The target is a ribbon-helix-helix protein CopG domain-containing protein.

Target sequence: MKTKSIRIPKDMMDAIELVEKEERIEESTARRKLIRIGFETYTGNLYKQGKITLREAARLLNLSQIETMNLFLDLGIKGNLDASDVLVSLDRFVTK

Starting antibody Fv, with heavy (HC) and light (LC) chains each numbered sequentially: VH: EVKLDETGGGLVQPGRPMKLSCVASGFTFSDKHMNWVRQSPEKGLEWVAQIRTKPRSYETYYSDSVKGRFTISRDDSKSSVYLQMNNLRAEDMGIYYCTSLDEYDDYWGQGTLVTVSA VL: DVVMTQTPLSLPVSLGDQASISCRSSQSLDVGAGEIDLHWYLQKPGQSPKLLIYKVSNRESGVPDRFSGSGSGTDFTLKISRVEAEDLGVYFCSQSTHFPSTFGGGTKLEIK

Modelled complex:
Amino acid sequence: MKTKSIRIPKDMMDAIELVEKEERIEESTARRKLIRIGFETYTGNLYKQGKITLREAARLLNLSQIETMNLFLDLGIKGNLDASDVLVSLDRFVTK
Amino acid sequence: EVKLDETGGGLVQPGRPMKLSCVASGFTFSDKHMNWVRQSPEKGLEWVAQIRTKPRSYETYYSDSVKGRFTISRDDSKSSVYLQMNNLRAEDMGIYYCTSLDEYDDYWGQGTLVTVSA
Amino acid sequence: DVVMTQTPLSLPVSLGDQASISCRSSQSLDVGAGEIDLHWYLQKPGQSPKLLIYKVSNRESGVPDRFSGSGSGTDFTLKISRVEAEDLGVYFCSQSTHFPSTFGGGTKLEIK
């Protein structure tokens, strides 16, 4: 049997319900999506704190380094201020 | 071992009601959302209805094709799920499966045949 | 609802052949949830569907390694490397990423 039963606090259950109904996805899909967002944020904070490199973050997230950098830029997490700030600024002007 | 046992199918005239029952064993029934899925030659496998668990307030959901005519219910003390089908139409004909289809759960009954004919 | 389109509808084979079945979804099944809930079932006459492959590529317990699944986004494939008589029947893909779960129309694997 591959099923796991997890007891989830009411406020987290309410968040799962919000995501499933807003996005019209299954409850389990909504739960995994929220966990993935949390993992991305947590990993980004480790990178911001200097505890891991971009390469290590990419490995943990199972993303390319370019994909990981773009994720962290989208989250506002900057490891190299000069390069990240330039890329974000240019993207905003190009995409409007 | 997991078992889902559907009963209540049979022959019914158009416009008449029928009630299906499903008794579950081998898992914690009250922890699982329960569904009815039907199978017909014309439309294949088609989700019909779902009922959520007590922490989800036993919320119910229906496909558009059965809204207003079918009612899903459950009795956790009997590990049972039910489908009340009113105003049956020819397009409702098929094999009805009681299912629990979660992230890793894949539980299907053997099905009960519903035949709708004049 | 997400429409699941299988091809081919009928797949005649000789025993020992490789078989390949395609499943295409009307919306991406990659919604940032990590795993994709795309599953494959085999239904034999008089039986309910039986899970064969779950989450794109994972074989259910007891499923031979001649079965493999792959794909991402909207395009998914089930392959059987050497078809045996016990493999004959109707194959369905399904998705449970989006609500409600929806199913492909089926592919009948049969002896030519």
């Amino acid at each position: 049997m591959k099923t796991k039963s997890i007891r989830i606090p009411k406020d987290m259950m309410d968040a799962i319900e919000l995501v499933e109904k807003e996005e019209r996805i299954e409850e389990s899909t909504a739960r995994r999506k929220l966990i993935r967002i949390g993992f991305e944020t947590y990993t980004g904070n480790l990178y911001k704190q200097g505890k891991i490199t971009l390469r290590e973050a990419a490995r943990l997230l199972n993303l390319s380094q370019i994909e990981t950098m773009n994720l962290f830029l989208d989250l506002g997490i900057k490891g190299n201020l000069d390069a990240s700030d330039v890329l974000v600024s240019l993207d905003r002007f190009v995409t409007k | 071992e997991v078992k889902l046992d559907e009963t209540g199918g049979g022959l019914v005239q158009p416009g008449r009601p029928m009630k299906l029952s499903c008794v579950a064993s081998g898992f914690t029934f009250s922890d699982k959302h329960m569904n009815w899925v039907r199978q017909s030659p014309e439309k294949g496998l088609e989700w019909v209805a779902q009922i959520r668990t007590k922490p989800r307030s036993y919320e119910t959901y229906y496909s558009d094709s059965v809204k207003g005519r079918f009612t899903i219910s459950r009795d956790d003390s009997k590990s049972s799920v039910y489908l009340q089908m009113n105003n049956l139409r020819a397009e409702d004909m098929g094999i009805y499966y009681c299912t629990s289809l979660d992230e890793y759960d894949d539980y299907w009954g053997q099905g009960t045949l519903v035949t709708v004919s004049a | 609802d997400v429409v699941m389109t299988q091809t081919p509808l009928s797949l005649p084979v000789s025993l020992g052949d490789q078989a390949s079945i395609s499943c295409r979804s009307s919306q991406s099944l990659d919604v940032g949830a990590g795993e994709i809930d795309l599953h494959w079932y085999l239904q034999k006459p008089g039986q309910s569907p039986k899970l064969l492959i779950y989450k794109v590529s994972n074989r259910e317990s007891g499923v031979p390694d001649r079965f493999s699944g792959s794909g991402s986004g909207t395009d998914f494939t089930l392959k059987i490397s050497r078809v045996e008589a016990e493999d004959l029947g109707v194959y369905f893909c399904s998705q449970s990423t989006h609500f409600p779960s929806t199913f492909g129309g089926g592919t009948k694997l049969e002896i030519k």

All structures and binding outcomes here are computed predictions, not measurements.

## Round 1: HC 26 and 32

The predicted consequence of threonine in place of HC Gly26 and arginine in place of HC Lys32 is preserved binding. Both sit at the margin in CDR-H1: Lys32 only grazes target Thr3, and neither new residue makes steady contact. The starting sequence remains the working design.

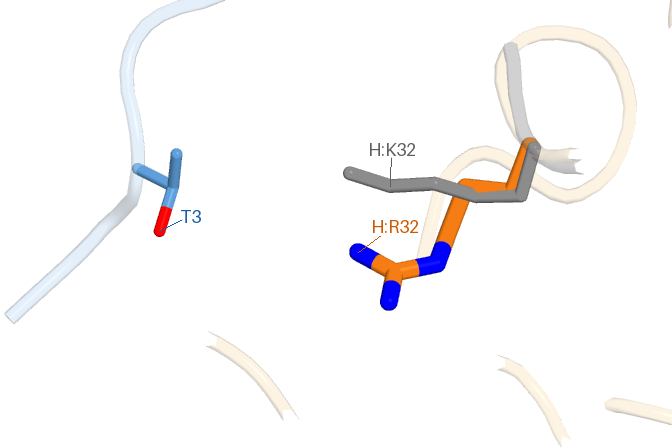
Arginine in place of HC Lys32 near target Thr3, with the old side chain gray, the new one orange and the target blue. These views use one predicted model apiece and draw its polar contacts as dashes; some don't hold up in repeat predictions, and the text doesn't count them.

## Round 2: HC 104 and 107, LC 54

Predicted binding after lysine in place of HC Tyr104, glutamine in place of HC Tyr107 and serine in place of LC Tyr54 is about unchanged. Tyr104 rests against target Lys2, whereas the lysine only brushes target Thr3. The other tyrosines have little or no contact to lose, suggesting that these rings contribute little. Nothing is kept.

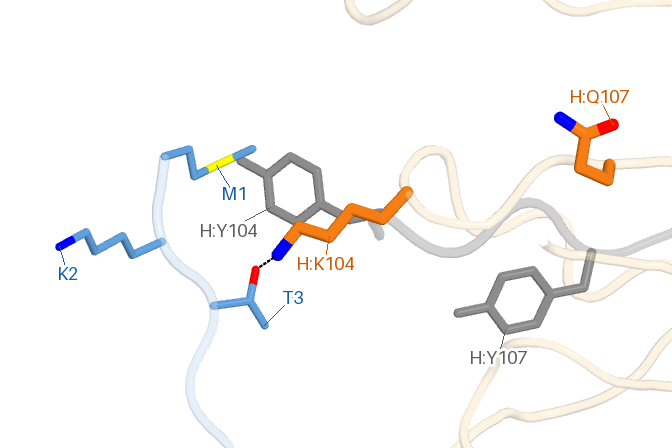
Lysine at HC 104 and glutamine at HC 107, with target Met1, Lys2 and Thr3.

## Round 3: HC 103, LC 32 and 97

With asparagine in place of HC Glu103, glutamate in place of LC Gly32 and serine in place of LC Thr97, the binder is predicted to hold the target less firmly. No reliable pose emerges. Removing Glu103's salt bridge to target Arg32 is a plausible cause, though the other replacements may contribute. All are dropped.

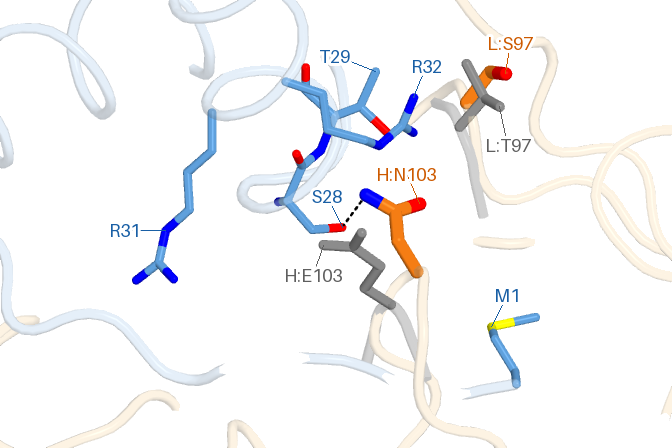
Asparagine at HC 103 and serine at LC 97, with target Ser28, Thr29, Arg31 and Arg32.

## Round 4: HC 103, LC 37 and 54

The modelled consequence of tyrosines in place of HC Glu103 and LC Asp37, with aspartate in place of LC Tyr54, is weakened binding. The pose is again too uncertain to read. Both original acids pair with target Arg32, and neutral rings cannot offset its charge, which may explain the decline. The working design stands.

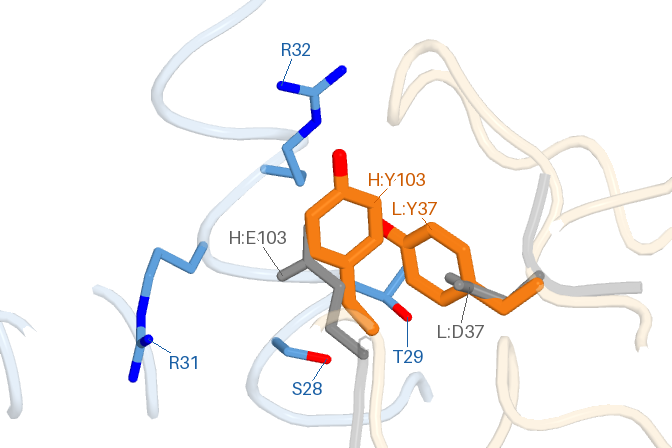
Tyrosines at HC 103 and LC 37, with target Ser28, Thr29, Arg31 and Arg32.

## Round 5: LC 97

Predicted binding after aspartate in place of LC Thr97 is improved. This CDR-L3 residue keeps its main-chain hydrogen bond with target Glu26, now nestles against and hydrogen-bonds to target Thr29, and adds a salt bridge to target Arg32. The carboxylate probably helps because it suits both a hydroxyl and a positive charge on the same helix. Asp97 enters the working design.

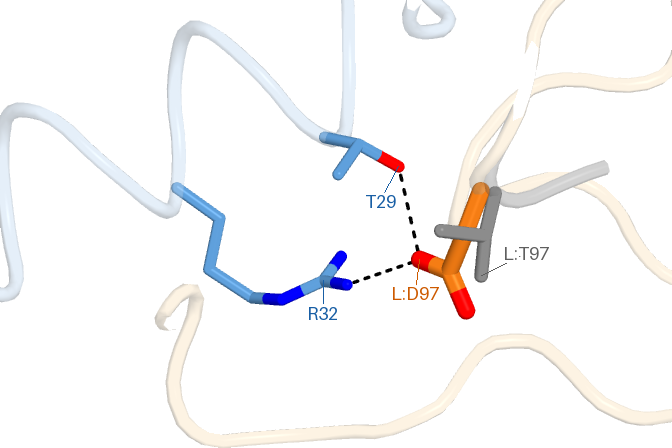
Aspartate in place of LC Thr97, with target Thr29 and Arg32.

## Round 6: HC 103

With aspartate in place of HC Glu103, the binder is expected to hold the target about as firmly. The shorter CDR-H3 acid no longer lies along target Arg32, but keeps that salt bridge and adds one to target Arg31. Charge appears to matter more than length here. Glu103 stays.

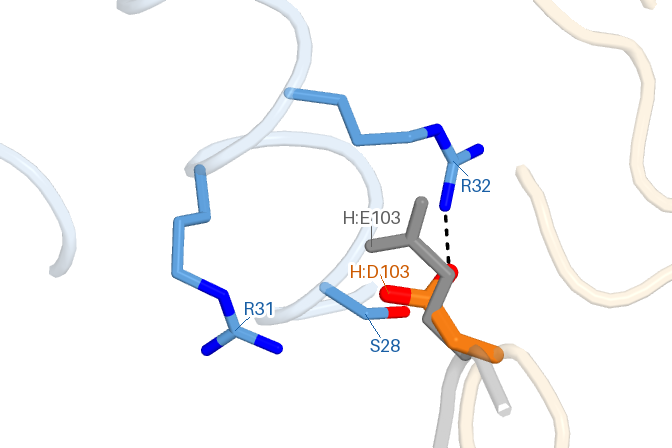
Aspartate in place of HC Glu103, with target Ser28, Arg31 and Arg32.

## Round 7: LC 99

The predicted consequence of tyrosine in place of LC Phe99 is preserved binding. Either ring lies against target Arg24 and Ile25 while the main chain hydrogen-bonds to Arg24. The added hydroxyl finds no partner on the target, so it seems to offer nothing. Phe99 is retained.

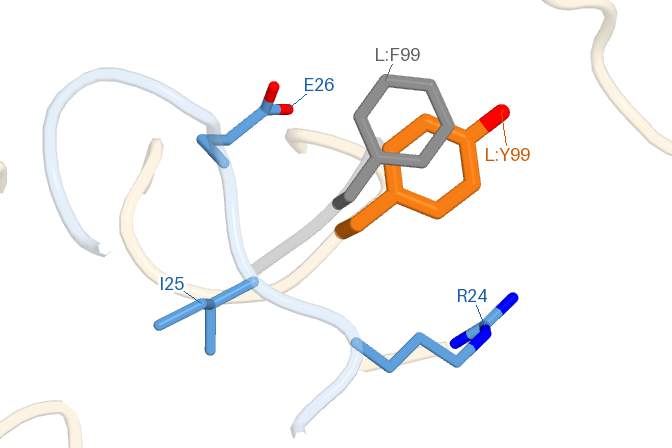
Tyrosine in place of LC Phe99, with target Arg24, Ile25 and Glu26.

## Round 8: LC 97 and 99

Computed binding after asparagine in place of LC Asp97 and valine in place of LC Phe99 is sharply reduced. Asparagine keeps the hydrogen bonds but, being neutral, forfeits the salt bridge to target Arg32. Valine still touches the target's Arg24–Glu26 loop, though it has less surface to offer. The bridge from HC Glu59 to target Lys21 also disappears. Either replacement could be responsible, and both are discarded.

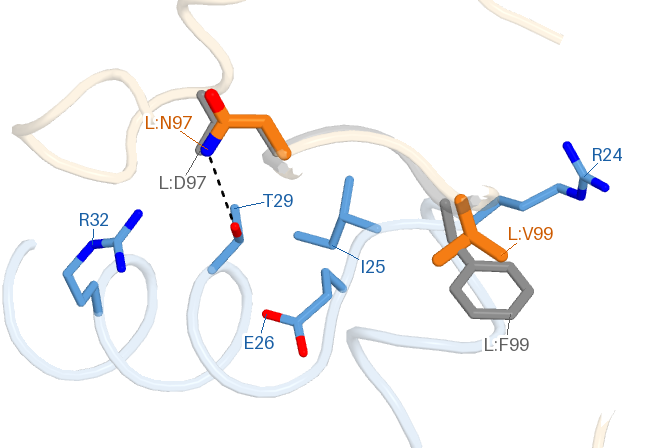
Asparagine at LC 97 and valine at LC 99, with target Arg24, Ile25, Glu26, Thr29 and Arg32.

## Round 9: HC 50, LC 33 and 60

With leucine in place of HC Gln50, glutamine in place of LC Ala33 and tyrosine in place of LC Glu60, the binder is predicted to hold the target less firmly. Positions 50 and 60 lose a glancing contact with target Glu26 and a hydrogen bond to target Met1, respectively. The bulkier Gln33 reaches target Thr29, but main-chain bonds from LC 33 and 35 to target Arg32 vanish, as does LC Asp97's salt bridge. Crowding around that arginine may be the cost. None is kept.

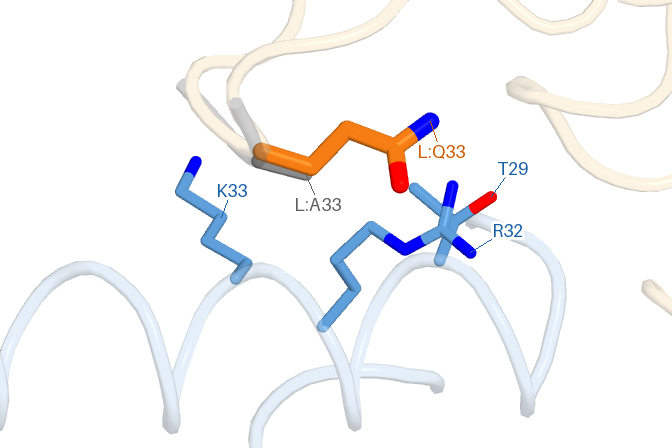
Glutamine in place of LC Ala33, with target Thr29, Arg32 and Lys33.

## Round 10: HC 52, LC 31

The expected consequence of lysine in place of HC Arg52 and isoleucine in place of LC Val31 is preserved binding. Lysine maintains the salt bridge to target Glu20. Isoleucine keeps the main-chain bond to target Lys33 and gains contact with target Thr29, while LC Ala33 slips off target Arg32. The working design is unchanged.

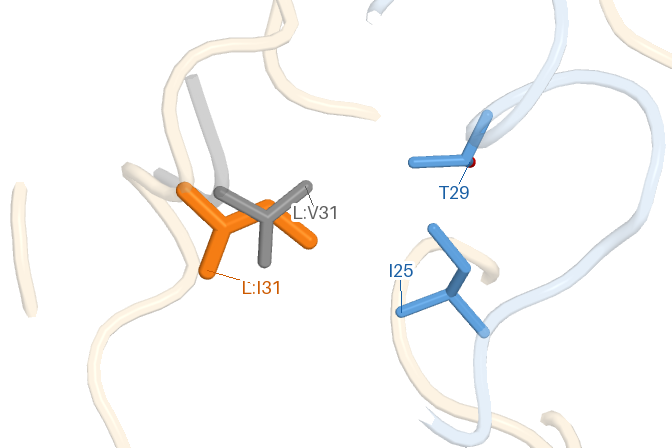
Isoleucine in place of LC Val31, with target Ile25 and Thr29.

## Round 11: HC 52 and 104, LC 37

Predicted binding after lysine in place of HC Arg52, aspartate in place of HC Tyr104 and alanine in place of LC Asp37 is improved. Lysine again pairs with target Glu20, position 104 gives up a faint touch on the target's N-terminus, and alanine surrenders a salt bridge to target Arg32. These contacts do not explain the gain, but suggest that Asp37 is dispensable with HC Glu103 and LC Asp97 present. All three are carried forward.

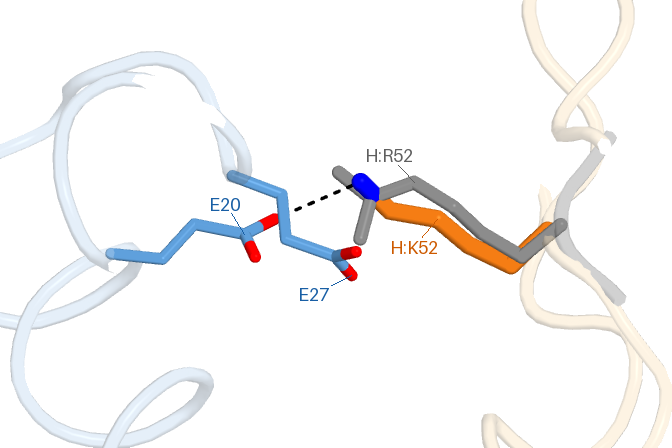
Lysine in place of HC Arg52, with target Glu20 and Glu27.

## Round 12: HC 53

With serine in place of HC Thr53, the binder is modelled as holding the target about as firmly. Neither version of this CDR-H2 residue makes steady contact. Neighbouring HC Lys52 gains a bridge to target Glu27, while LC Phe99 loses touch with target Glu26. Thr53 stays.

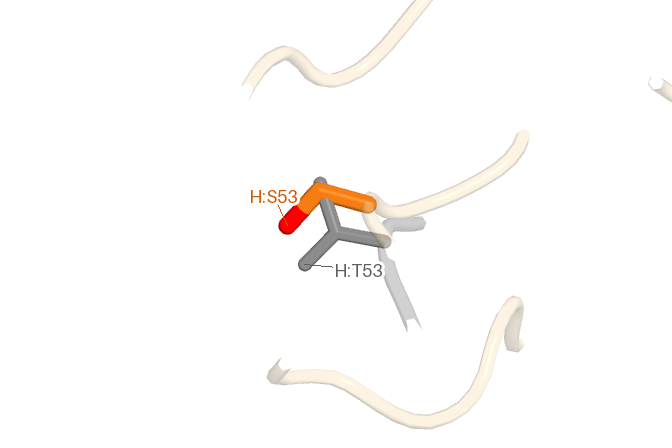
Serine in place of HC Thr53, with no target residue close enough to draw.

## Round 13: HC 33, LC 60

The predicted consequence of asparagine in place of HC His33 and glycine in place of LC Glu60 is strengthened binding. The smaller asparagine keeps the hydrogen bond to target Glu27 without pressing against it, and LC 60 makes no steady contact either way. HC Lys52 now bridges to Glu27, and LC Ala33 regains its main-chain bond to target Arg32. Extra room around Glu27 might help, but neither replacement is tested alone. Both join the working design.

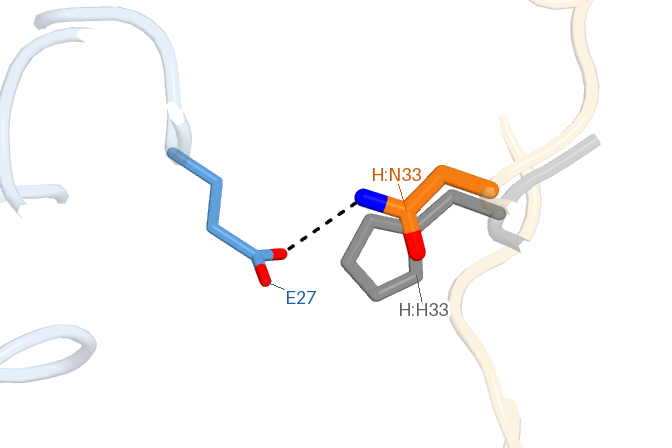
Asparagine in place of HC His33, with target Glu27.

## Round 14: HC 101

Modelled binding after histidine in place of HC Leu101 is about unchanged. Neither side chain engages the target. HC Asp102 and Glu103 gain salt bridges to target Arg31, perhaps offset by lost contacts with target Ser28 and Arg32. Leu101 is retained.

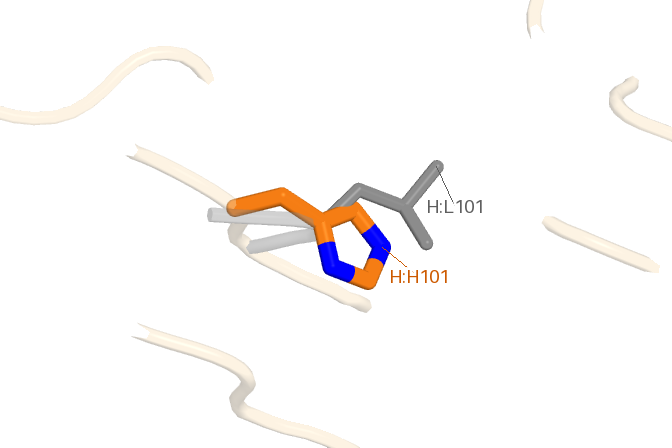
Histidine in place of HC Leu101, with no target residue close enough to draw.

## Round 15: HC 31 and 59, LC 33

With alanine in place of HC Asp31, aspartate in place of HC Glu59 and asparagine in place of LC Ala33, the binder is predicted to hold the target less firmly. Alanine loses the hydrogen bond to target Ser5 and salt bridge to target Arg7. The shorter Asp59 misses target Lys21 yet stays near the like-charged target Glu17. Asn33 bonds to the backbone of target Thr29, giving up the bond to target Arg32. Any of these could contribute, and all are dropped.

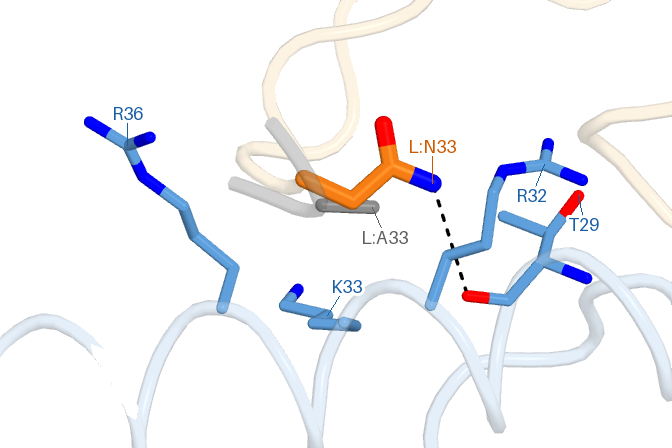
Asparagine in place of LC Ala33, with target Thr29, Arg32, Lys33 and Arg36.

## Round 16: HC 103 and 105

The computed consequence of aspartate in place of HC Glu103 and histidine in place of HC Asp105 is preserved binding. Asp103 lets go of target Ser28 but keeps the bridge to target Arg32, again suggesting that either acid serves. Position 105 only skims the target's N-terminus in both forms. Neither replacement is adopted.

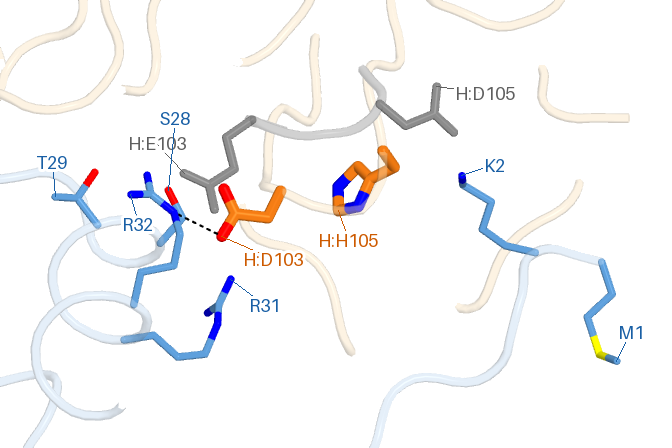
Aspartate at HC 103 and histidine at HC 105, with target Met1, Lys2, Ser28 and Arg32.

## Round 17: HC 31, LC 32 and 96

Predicted binding after glutamate in place of HC Asp31, leucine in place of LC Gly32 and isoleucine in place of LC Ser96 is greatly reduced. Glutamate keeps target Ser5 but loses target Arg7, and Ile96 loses the main-chain bond to target Thr29. Leucine presses against target Arg32, Lys33 and Arg36, while its neighbours LC Val31 and Ala33 lose their main-chain bonds to that helix. Bulk may push CDR-L1 out of position, though this is not isolated. The working design stands.

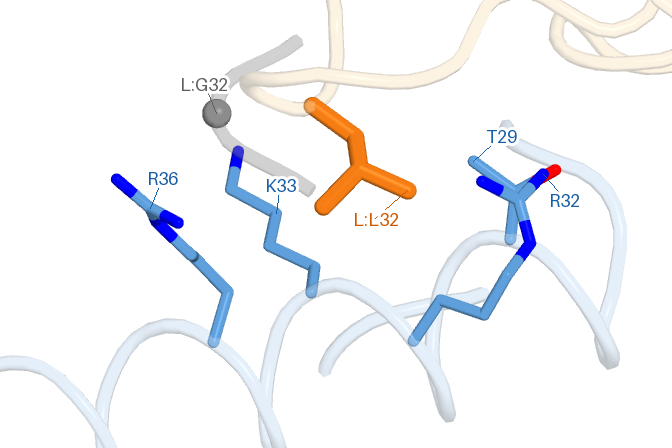
Leucine in place of LC Gly32, with target Thr29, Arg32, Lys33 and Arg36.

## Round 18: HC 33, LC 99

With glutamine in place of HC Asn33 and asparagine in place of LC Phe99, the binder is expected to hold the target less firmly. The longer glutamine switches its hydrogen bond from target Glu27 to Glu26. Asn99 gains a bond to the backbone of target Ile25 but no longer rests on Glu26, and LC Ser101 loses its bonds to that glutamate. Disruption around this target loop is a likely cause. Neither is kept.

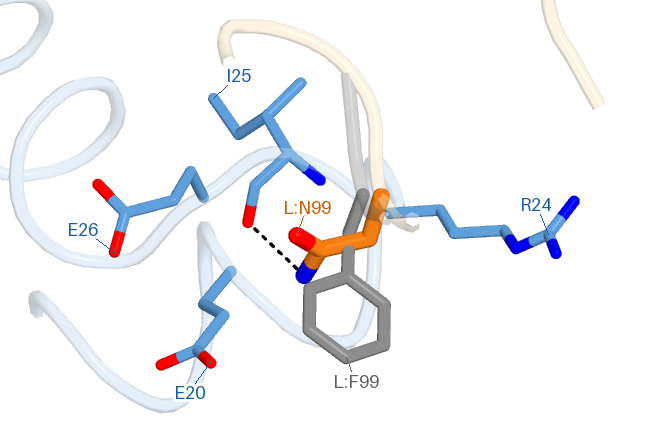
Asparagine in place of LC Phe99, with target Glu20, Arg24, Ile25 and Glu26.

## The resulting design

The best design comes from round 13 and carries HC Asn33, Lys52 and Asp104 with LC Ala37, Gly60 and Asp97. It is predicted to bind far better than the start, with moderate confidence in its interface.

Final sequence: VH: EVKLDETGGGLVQPGRPMKLSCVASGFTFSDKNMNWVRQSPEKGLEWVAQIKTKPRSYETYYSDSVKGRFTISRDDSKSSVYLQMNNLRAEDMGIYYCTSLDEDDDYWGQGTLVTVSA VL: DVVMTQTPLSLPVSLGDQASISCRSSQSLDVGAGEIALHWYLQKPGQSPKLLIYKVSNRGSGVPDRFSGSGSGTDFTLKISRVEAEDLGVYFCSQSDHFPSTFGGGTKLEIK

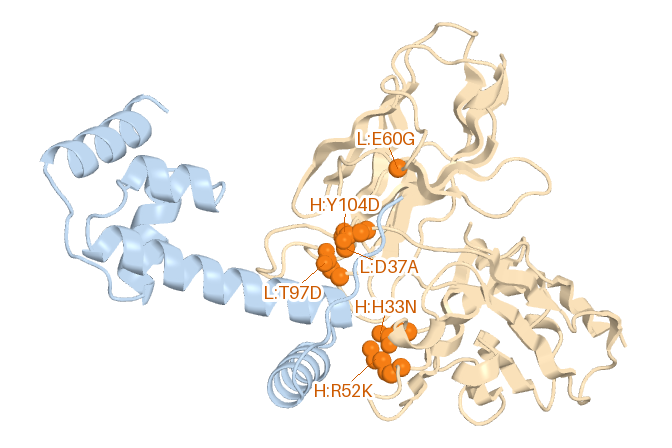
The whole final complex, with the target pale blue, the binder pale orange and side chains that differ from the start as orange spheres.

## What the target wants

The predictions favor acids around target Arg32: aspartate at LC 97, the only gain traced to a single replacement, and glutamate or aspartate at HC 103. They favor phenylalanine or tyrosine at LC 99 against the target's Arg24–Glu26 loop, with LC Ser101 bonding to Glu26. Small residues at LC 32, 33 and 96 appear to let the main chain bond to the target's Thr29–Lys33 stretch.

The target's acidic Glu17, Glu20 and Glu27 are met by positive side chains, lysine or arginine at HC 52 and the untested HC Arg56, with a compact hydrogen-bonding residue at HC 33. HC Asp31 and Glu59 reach target Arg7 and Lys21 and seem worth keeping.

On evidence from combined replacements, the predictions disfavor neutralizing LC 97 or HC 103, enlarging LC 32 or 33, and removing the ring at LC 99.